Scientist: The target is a NIF system FeS cluster assembly NifU C-terminal domain-containing protein, possibly just one domain of it. The site is mostly helical and mixes nonpolar side chains with charged ones, so how does a nanobody cover the greasy parts while satisfying the polar groups?

The target sequence is MEDLESKVVEAIKYVRPSLQNDGGDIEFVKLEGYKVYVRLQGACAGCMMAEMTLKNGVERMLKYNVDDKLEVVDLTLEER

The starting nanobody is QVQLQESGGGLVQPGGSLRLSCAASGSTSSIDSMGWYRQAPGKQRELVAAIYETGLANYADSVKGRFTISRDNAKNTVYLQMNSLKPEDTAVYYCTAFILRNAAEYWGQGTQVTVSS

This is the structural model for those sequences.
Amino acid sequence: MEDLESKVVEAIKYVRPSLQNDGGDIEFVKLEGYKVYVRLQGACAGCMMAEMTLKNGVERMLKYNVDDKLEVVDLTLEER
Amino acid sequence: QVQLQESGGGLVQPGGSLRLSCAASGSTSSIDSMGWYRQAPGKQRELVAAIYETGLANYADSVKGRFTISRDNAKNTVYLQMNSLKPEDTAVYYCTAFILRNAAEYWGQGTQVTVSS
């Protein structure tokens, strides 16, 4: 049982209520190495708290609770 | 503010066991997870284990099957049971607490664990 992806998915499930309370949300897309690809879904356009809190908090939470090498990549800005 | 107090470190032979404790005090109602980091001489700090308020736990690959994290929510205390200790587990172990809302992190002073070969 060494599935880093399942640990990441469980961590993201844990944080969703807190993100929703701050006006955002998160969707796990994939894990490649130590890069966690997500779609951060804000409740309002241009809301600085949703953007800063979502990425900053999720990345810190993943590092502290799963693996400190993890990095968050927000596909919302890169989605094509 | 959250303050963290570790205890339980010490010297142990390879294959031995230790149990670390960490008590949180202060504004503890906002803590989303607690855990343990360690730092060996000349190395970067690394996550050992973490546990959410729900009881869900995660472990570093290097300690899986040997270490168990648990928490007592009534006492705001987290424990790390360390079994089958190896010399490479020698480090200062830091208790940590994390508050997701503002990405706040709190660190204890550390407790030394030494596994002599």
């Amino acid at each position: 049982m060494e599935d880093l992806e399942s640990k990441v998915v469980e961590a993201i499930k844990y944080v969703r209520p807190s993100l929703q309370n701050d006006g955002g949300d998160i969707e796990f897309v994939k894990l490649e190495g130590y890069k966690v690809y997500v779609r951060l879904q804000g409740a309002c356009a241009g809301c600085m708290m949703a953007e800063m809190t979502l990425k900053n908090g999720v990345e810190r939470m993943l590092k502290y609770n799963v693996d400190d090498k993890l990095e968050v990549v927000d596909l919302t800005l890169e989605e094509r | 503010q959250v303050q963290l107090q570790e205890s339980g470190g010490g010297l142990v032979q390879p294959g031995g066991s230790l149990r670390l404790s960490c008590a949180a005090s202060g504004s503890t109602s906002s803590i989303d997870s607690m855990g343990w980091y360690r730092q060996a001489p000349g190395k970067q700090r690394e996550l050992v284990a973490a546990i959410y308020e729900t009881g869900l736990a995660n472990y570093a690959d290097s300690v899986k099957g040997r270490f168990t994290i648990s928490r007592d929510n009534a006492k705001n205390t987290v424990y790390l049971q360390m079994n089958s200790l190896k010399p490479e587990d020698t480090a200062v172990y830091y208790c940590t607490a994390f508050i997701l809302r503002n990405a706040a992190e709190y660190w204890g002073q550390g407790t030394q664990v030494t596994v002599s070969s």

Colleague: All structures here are computed, and so is every judgment that a mutation strengthens, weakens or preserves binding. Numbering runs sequentially along each chain, with no antibody scheme. At the start, the binder's CDR1 and CDR2 loops gather around target Tyr14 and Asn65, while CDR3 lies across target Arg60, Met61 and Tyr64.

Scientist: The first trial is Thr54Ala, in the binder's CDR2. Would it count as affinity-maturing?

Colleague: No, it is predicted to erode affinity. Thr54 rests against target Tyr14, and the alanine variant yields no reliable pose. Alanine may be too small to support that ring, though this is a tentative reading. The starting design remains the running best.

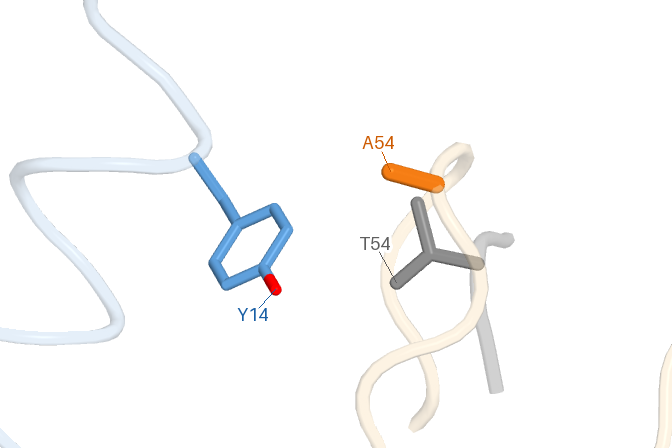
Thr54Ala beside target Tyr14, with the old side chain gray, the new one orange and target residues blue, as in all close-ups. In every panel, a dashed line is a polar contact in that particular model; the text goes by what most predictions agree on, which may be fewer bonds.

Scientist: Verdict on Tyr52Leu, also in CDR2?

Colleague: Predicted to be beneficial. Tyrosine touches target Ala11, Tyr14 and Asn65, and leucine keeps the latter two. The pose shifts: binder Ser33 and Ala50 reach target Tyr64, and binder Glu53 hydrogen-bonds to target Tyr14, although Asp32 loses its backbone bond to that tyrosine. A smaller, nonaromatic side chain may let the binder settle more comfortably. Leu52 is carried forward.

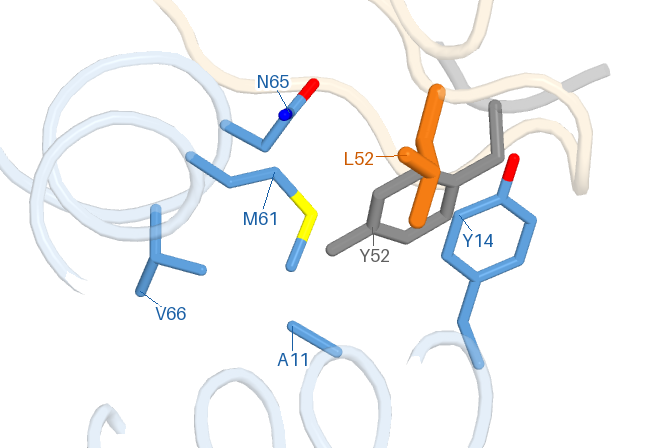
Tyr52Leu with target Ala11, Tyr14, Met61, Asn65 and Val66.

Scientist: Is Gly35Leu, in CDR1, expected to enhance or reduce affinity?

Colleague: Expected to enhance it. Glycine offers target Tyr64 only a backbone hydrogen bond, whereas leucine lays a nonpolar side chain against it, probably filling empty space. Binder Ser33 and Tyr37 stop pressing on that ring, but Leu52 now reaches target Ala11 and Met61, and the Ile51 backbone bonds to target Asn65. Leu35 joins the running best.

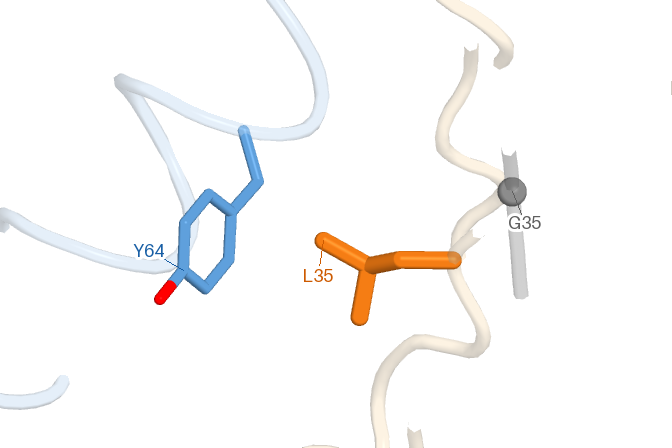
Gly35Leu beside target Tyr64.

Scientist: Should I expect Arg101Asp, in CDR3, to leave binding intact or change it?

Colleague: Change it, for the worse, in the prediction. In the running best, Arg101 forms a salt bridge with target Asp22. Aspartate finds no stable partner, as one might expect of a short acid replacing a base near another acid. Binder Phe98 also slips off target Gly57. Arginine stays.

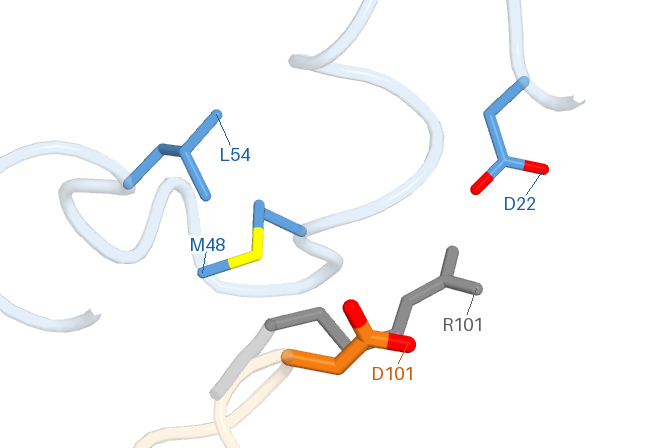
Arg101Asp with target Asp22, Met48 and Leu54.

Scientist: True or false: the Leu35Val variant binds less tightly than the running best.

Colleague: True, it is modelled to bind less tightly. Valine still touches target Tyr64, but the binder's Ile51 loses its bond to target Asn65, and Leu100 leaves target Met61. Leucine's extra reach seems to help seat the surrounding interface, so it is retained.

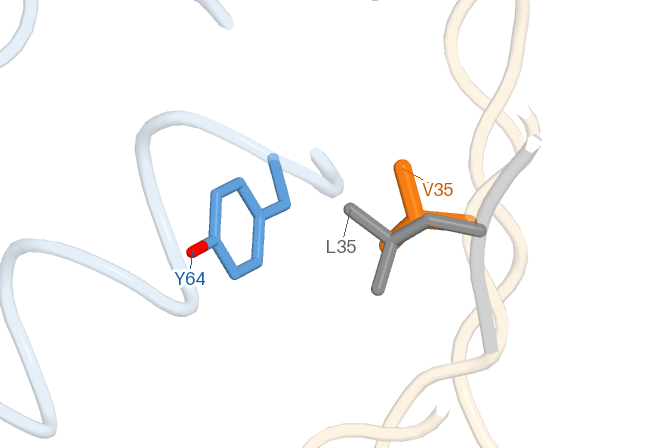
Leu35Val beside target Tyr64.

Scientist: Would Asp32Glu, in CDR1, mature affinity?

Colleague: No, computed affinity drops. Asp32 both leans on target Tyr14 and hydrogen-bonds to it. Glutamate keeps the charge and the contact but loses the bond, suggesting that an extra methylene misplaces the carboxylate. New hydrogen bonds from binder Glu53 to target Tyr14 and binder Thr54 to target Glu10 do not make up the difference.

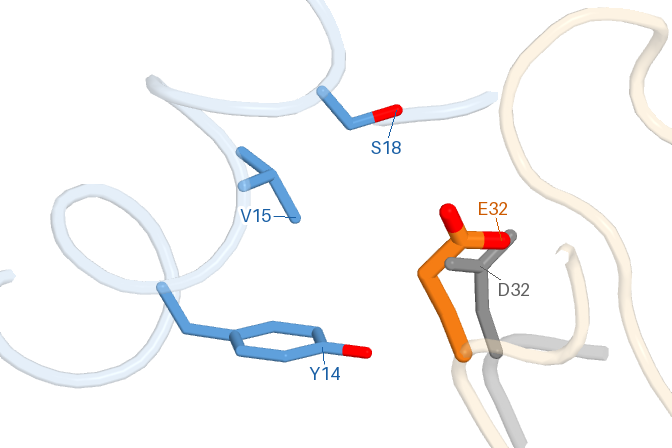
Asp32Glu with target Tyr14, Val15 and Ser18.

Scientist: And the verdict on Asp32Gln?

Colleague: Detrimental, by the prediction. Glutamine also lies against target Tyr14 without aspartate's hydrogen bond, and binder Leu100 loses target Met61. The longer side chain fares worse whether charged or neutral, which points to geometry. The running best keeps Asp32.

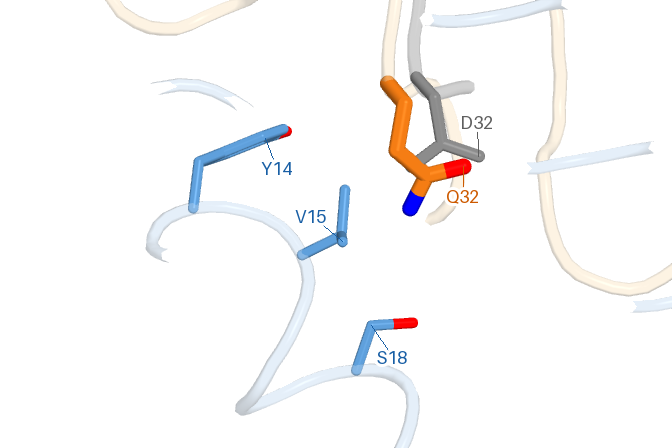
Asp32Gln with target Tyr14, Val15 and Ser18.

Scientist: Is Leu56Tyr, in CDR2, likely to be enhancing or reducing?

Colleague: Expected to be strongly reducing. Leucine sits against target Lys7, while tyrosine goes to target Tyr14 instead. Binder Asp32 abandons Tyr14 for target Ser18 and Met61, and binder Ser33 loses its hydrogen bond to target Asn65. The larger ring appears to disrupt the polar arrangement of CDR1, and it is not kept.

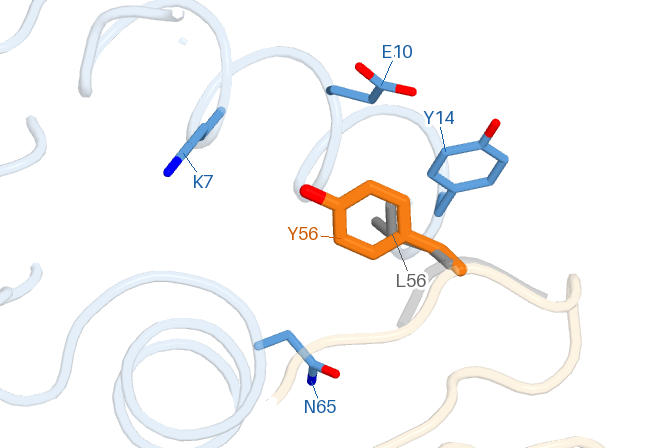
Leu56Tyr, with the old binder laid onto the new pose, near target Lys7, Glu10, Tyr14 and Asn65.

Scientist: Does Leu100Phe, in CDR3, leave binding intact or change it?

Colleague: It changes predicted binding for the better. Leucine meets target Val15, Gly57, Val58 and Met61. Phenylalanine keeps these and extends to target Tyr14, Ser18 and Leu54, apparently filling a largely nonpolar groove between the helices more completely. Binder Arg101 gains a hydrogen bond to target Ser18, while Ile51 loses its bond to target Asn65. Phe100 enters the running best.

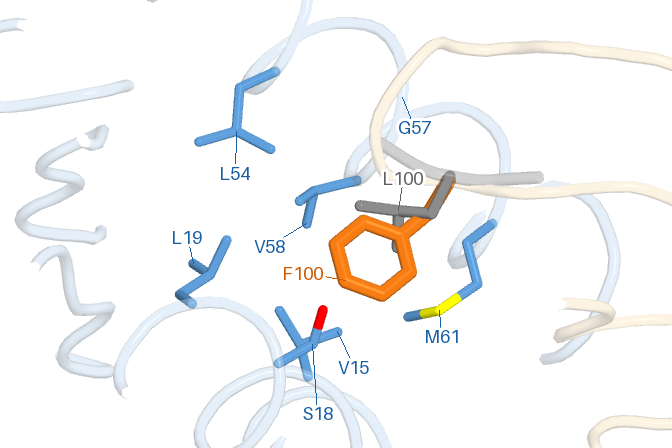
Leu100Phe with target Val15, Ser18, Leu19, Leu54, Gly57, Val58 and Met61.

Scientist: True or false: Asn58Gly, in CDR2, loosens binding relative to the running best.

Colleague: True, and the predicted loss is large. Asn58 hydrogen-bonds to the backbone of target Tyr64 and nestles against target Asn65 and Val66. Glycine only grazes Tyr64 and Asn65. The pose shifts and even CDR3 gives up contacts, including the bond from binder Ala103 to target Arg60. Asparagine probably anchors this end of the interface.

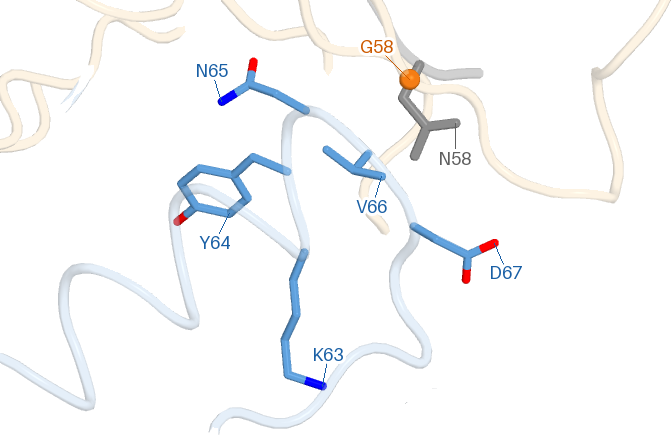
Asn58Gly with target Lys63, Tyr64, Asn65, Val66 and Asp67.

Scientist: Would Thr54Ile be an affinity-maturing mutation?

Colleague: No, predicted affinity stays flat. Isoleucine preserves threonine's contact with target Tyr14 and also touches target Glu10. Taken with the earlier alanine result, this suggests that branched bulk matters more here than the hydroxyl. With nothing gained, Thr54 stays.

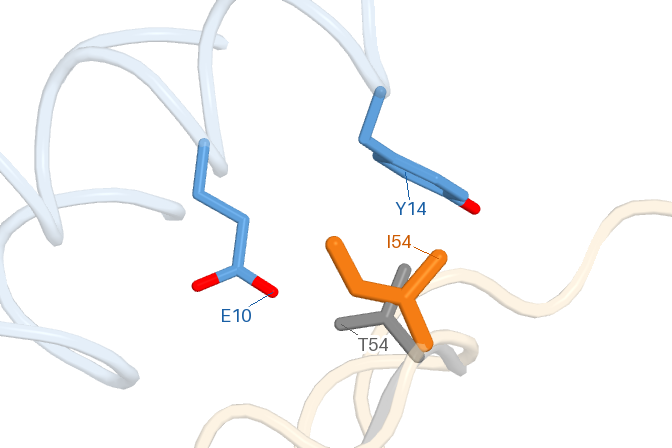
Thr54Ile with target Glu10 and Tyr14.

Scientist: What is the verdict on Phe98Leu, in CDR3?

Colleague: Predicted to be highly detrimental. Phe98 spans target Gly57, Arg60, Met61 and Tyr64. Leucine no longer reaches Gly57, and binder Phe100 loses target Ser18. A glycine leaves a helix surface open, and a broad ring may cover it in a way leucine cannot. Phe98 remains.

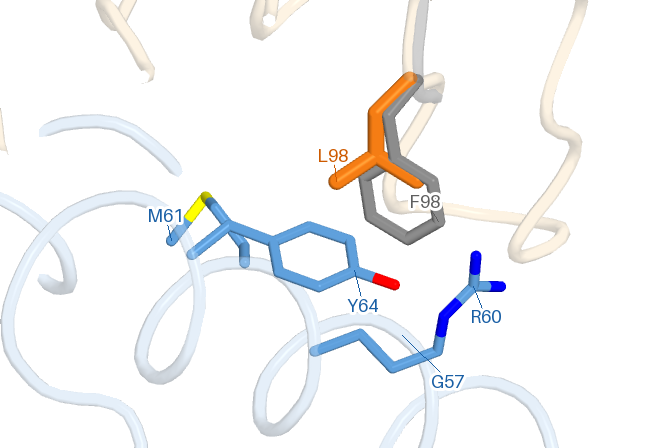
Phe98Leu with target Gly57, Arg60, Met61 and Tyr64.

Scientist: Should Arg101Ala enhance affinity or reduce it?

Colleague: It is expected to reduce it. Arginine now hydrogen-bonds to both the side chain and the backbone of target Ser18, besides pairing with target Asp22. Alanine merely brushes Ser18, and binder Leu52, Phe98 and Phe100 each lose some contact. So charge repulsion is unlikely to be the whole story of the aspartate trial: simply removing arginine also costs.

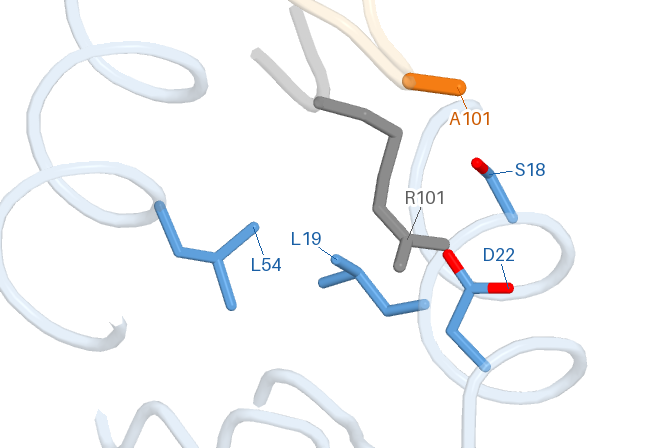
Arg101Ala with target Ser18, Leu19, Asp22 and Leu54.

Scientist: Should I expect Ile51His, in CDR2, to preserve binding or alter it?

Colleague: Alter it, much for the worse, according to the prediction. Both residues only skim target Asn65, so direct contacts do not explain this. Binder Arg101 loses its hydrogen bonds to target Ser18, and Phe100 leaves target Leu54. Isoleucine may support the nanobody's own structure, and it is retained.

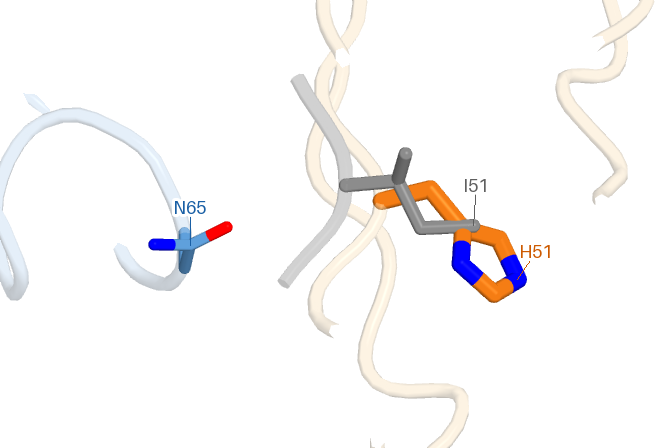
Ile51His beside target Asn65.

Scientist: True or false: the Asp32Met variant binds more weakly than the running best.

Colleague: True, it is computed to bind far more weakly. Methionine touches target Tyr14 and adds target Val15 and Met61, but cannot reproduce aspartate's hydrogen bond. Meanwhile binder Phe100 loses target Ser18 and Met61, so the two side chains may compete for space. Every replacement tried for Asp32 forfeits that bond and fares worse.

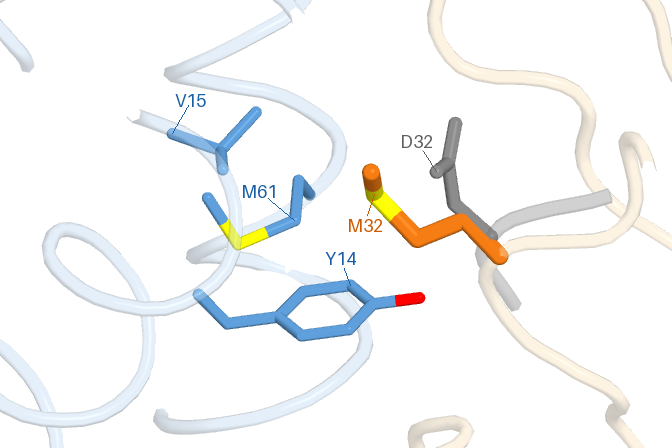
Asp32Met with target Tyr14, Val15 and Met61.

Scientist: Would Glu53Ala, in CDR2, be considered affinity-maturing?

Colleague: No, modelled affinity is about level. Glutamate lies against target Tyr14 with no hydrogen bond in the running best, and alanine maintains the contact. The carboxylate seems to contribute little, but the mutation brings no advantage and is not adopted.

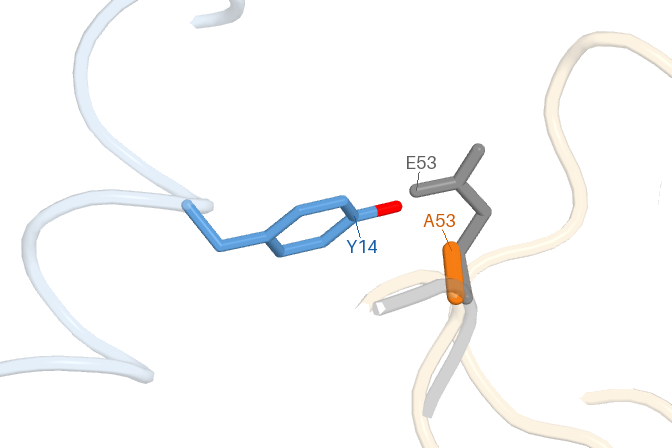
Glu53Ala beside target Tyr14.

Scientist: Verdict on Arg101Gln?

Colleague: Detrimental, as predicted binding goes. Glutamine makes only glancing contact with target Ser18 and Asp22, without arginine's hydrogen bonds or salt bridge, and binder Leu52, Phe98 and Phe100 lose the same contacts as with alanine. Polarity alone appears insufficient, and the position probably needs arginine's reach and positive charge.

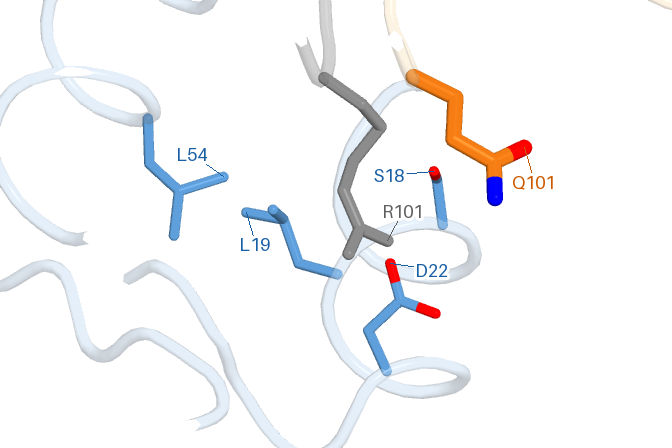
Arg101Gln with target Ser18, Leu19, Asp22 and Leu54.

Scientist: Is Leu52Phe expected to be affinity-enhancing or affinity-reducing?

Colleague: Expected to be sharply reducing. Phenylalanine keeps target Ala11, Tyr14 and Asn65, but loses leucine's contact with target Met61 and its backbone bond to Asn65. Binder Leu47 and Ala50 come away from target Tyr64 as Tyr37 moves in. Leucine outperforms both tyrosine and phenylalanine here, so an aromatic ring seems to be the wrong shape for the space.

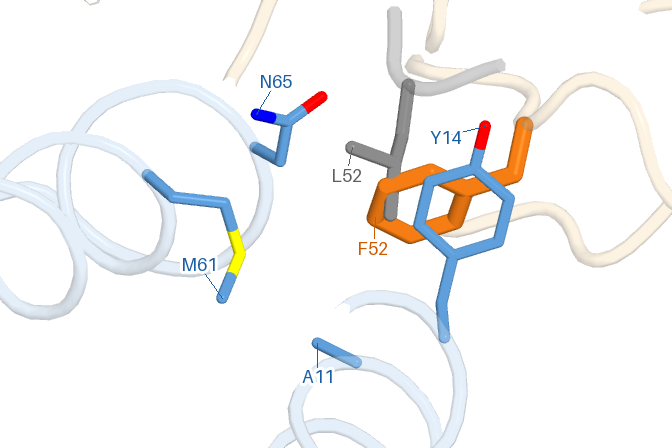
Leu52Phe with target Ala11, Tyr14, Met61 and Asn65.

Scientist: Will Asn102Thr, in CDR3, leave binding intact or change it?

Colleague: It is predicted to leave it intact. Asparagine and threonine each make only fleeting contact with target Thr53, which fits a peripheral position where either small polar residue serves. The running best keeps Asn102.

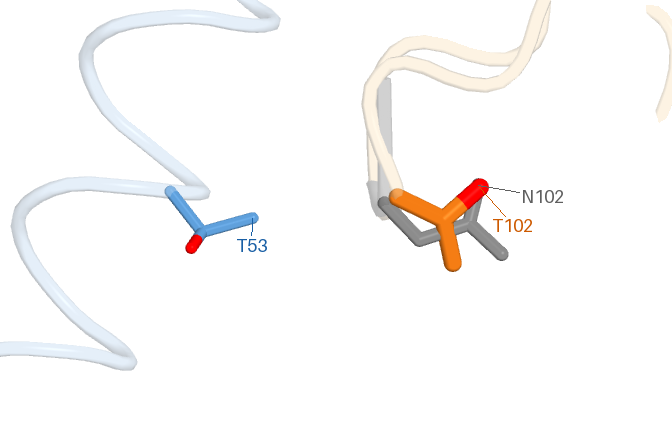
Asn102Thr beside target Thr53.

Scientist: Which design comes out best overall?

Colleague: The one carrying Tyr52Leu, Gly35Leu and Leu100Phe. It is predicted to bind far better than the start, and its interface is modelled with confidence.

Its sequence is QVQLQESGGGLVQPGGSLRLSCAASGSTSSIDSMLWYRQAPGKQRELVAAILETGLANYADSVKGRFTISRDNAKNTVYLQMNSLKPEDTAVYYCTAFIFRNAAEYWGQGTQVTVSS

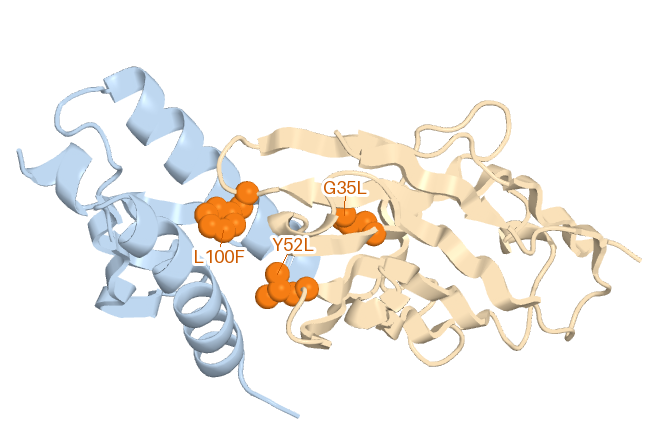
The whole final complex, with the target pale blue, the binder pale orange and side chains that differ from the start as orange spheres.

Scientist: What does this target want from a binder?

Colleague: The predictions favor nonpolar side chains matched in shape to each spot. In the binder, that means Phe100 in the groove by target Val15, Leu54 and Val58, and Phe98 across target Gly57 to Tyr64. It also means Leu35 against target Tyr64, and Leu52 between target Tyr14 and Asn65.

Around these, they favor precisely placed polar groups: a short acid, Asp32, for target Tyr14; Asn58 for the backbone of target Tyr64; and Arg101 for target Ser18 and Asp22. Binder positions 53 and 102 tolerate the substitutions tried, and 54 accepts threonine or isoleucine.

They disfavor aromatic rings at binder positions 52 and 56, histidine at 51, longer side chains at 32, and smaller ones at 35, 54, 58, 98 and 101. Added contact can still lower predicted affinity when it comes at the cost of a well-placed hydrogen bond.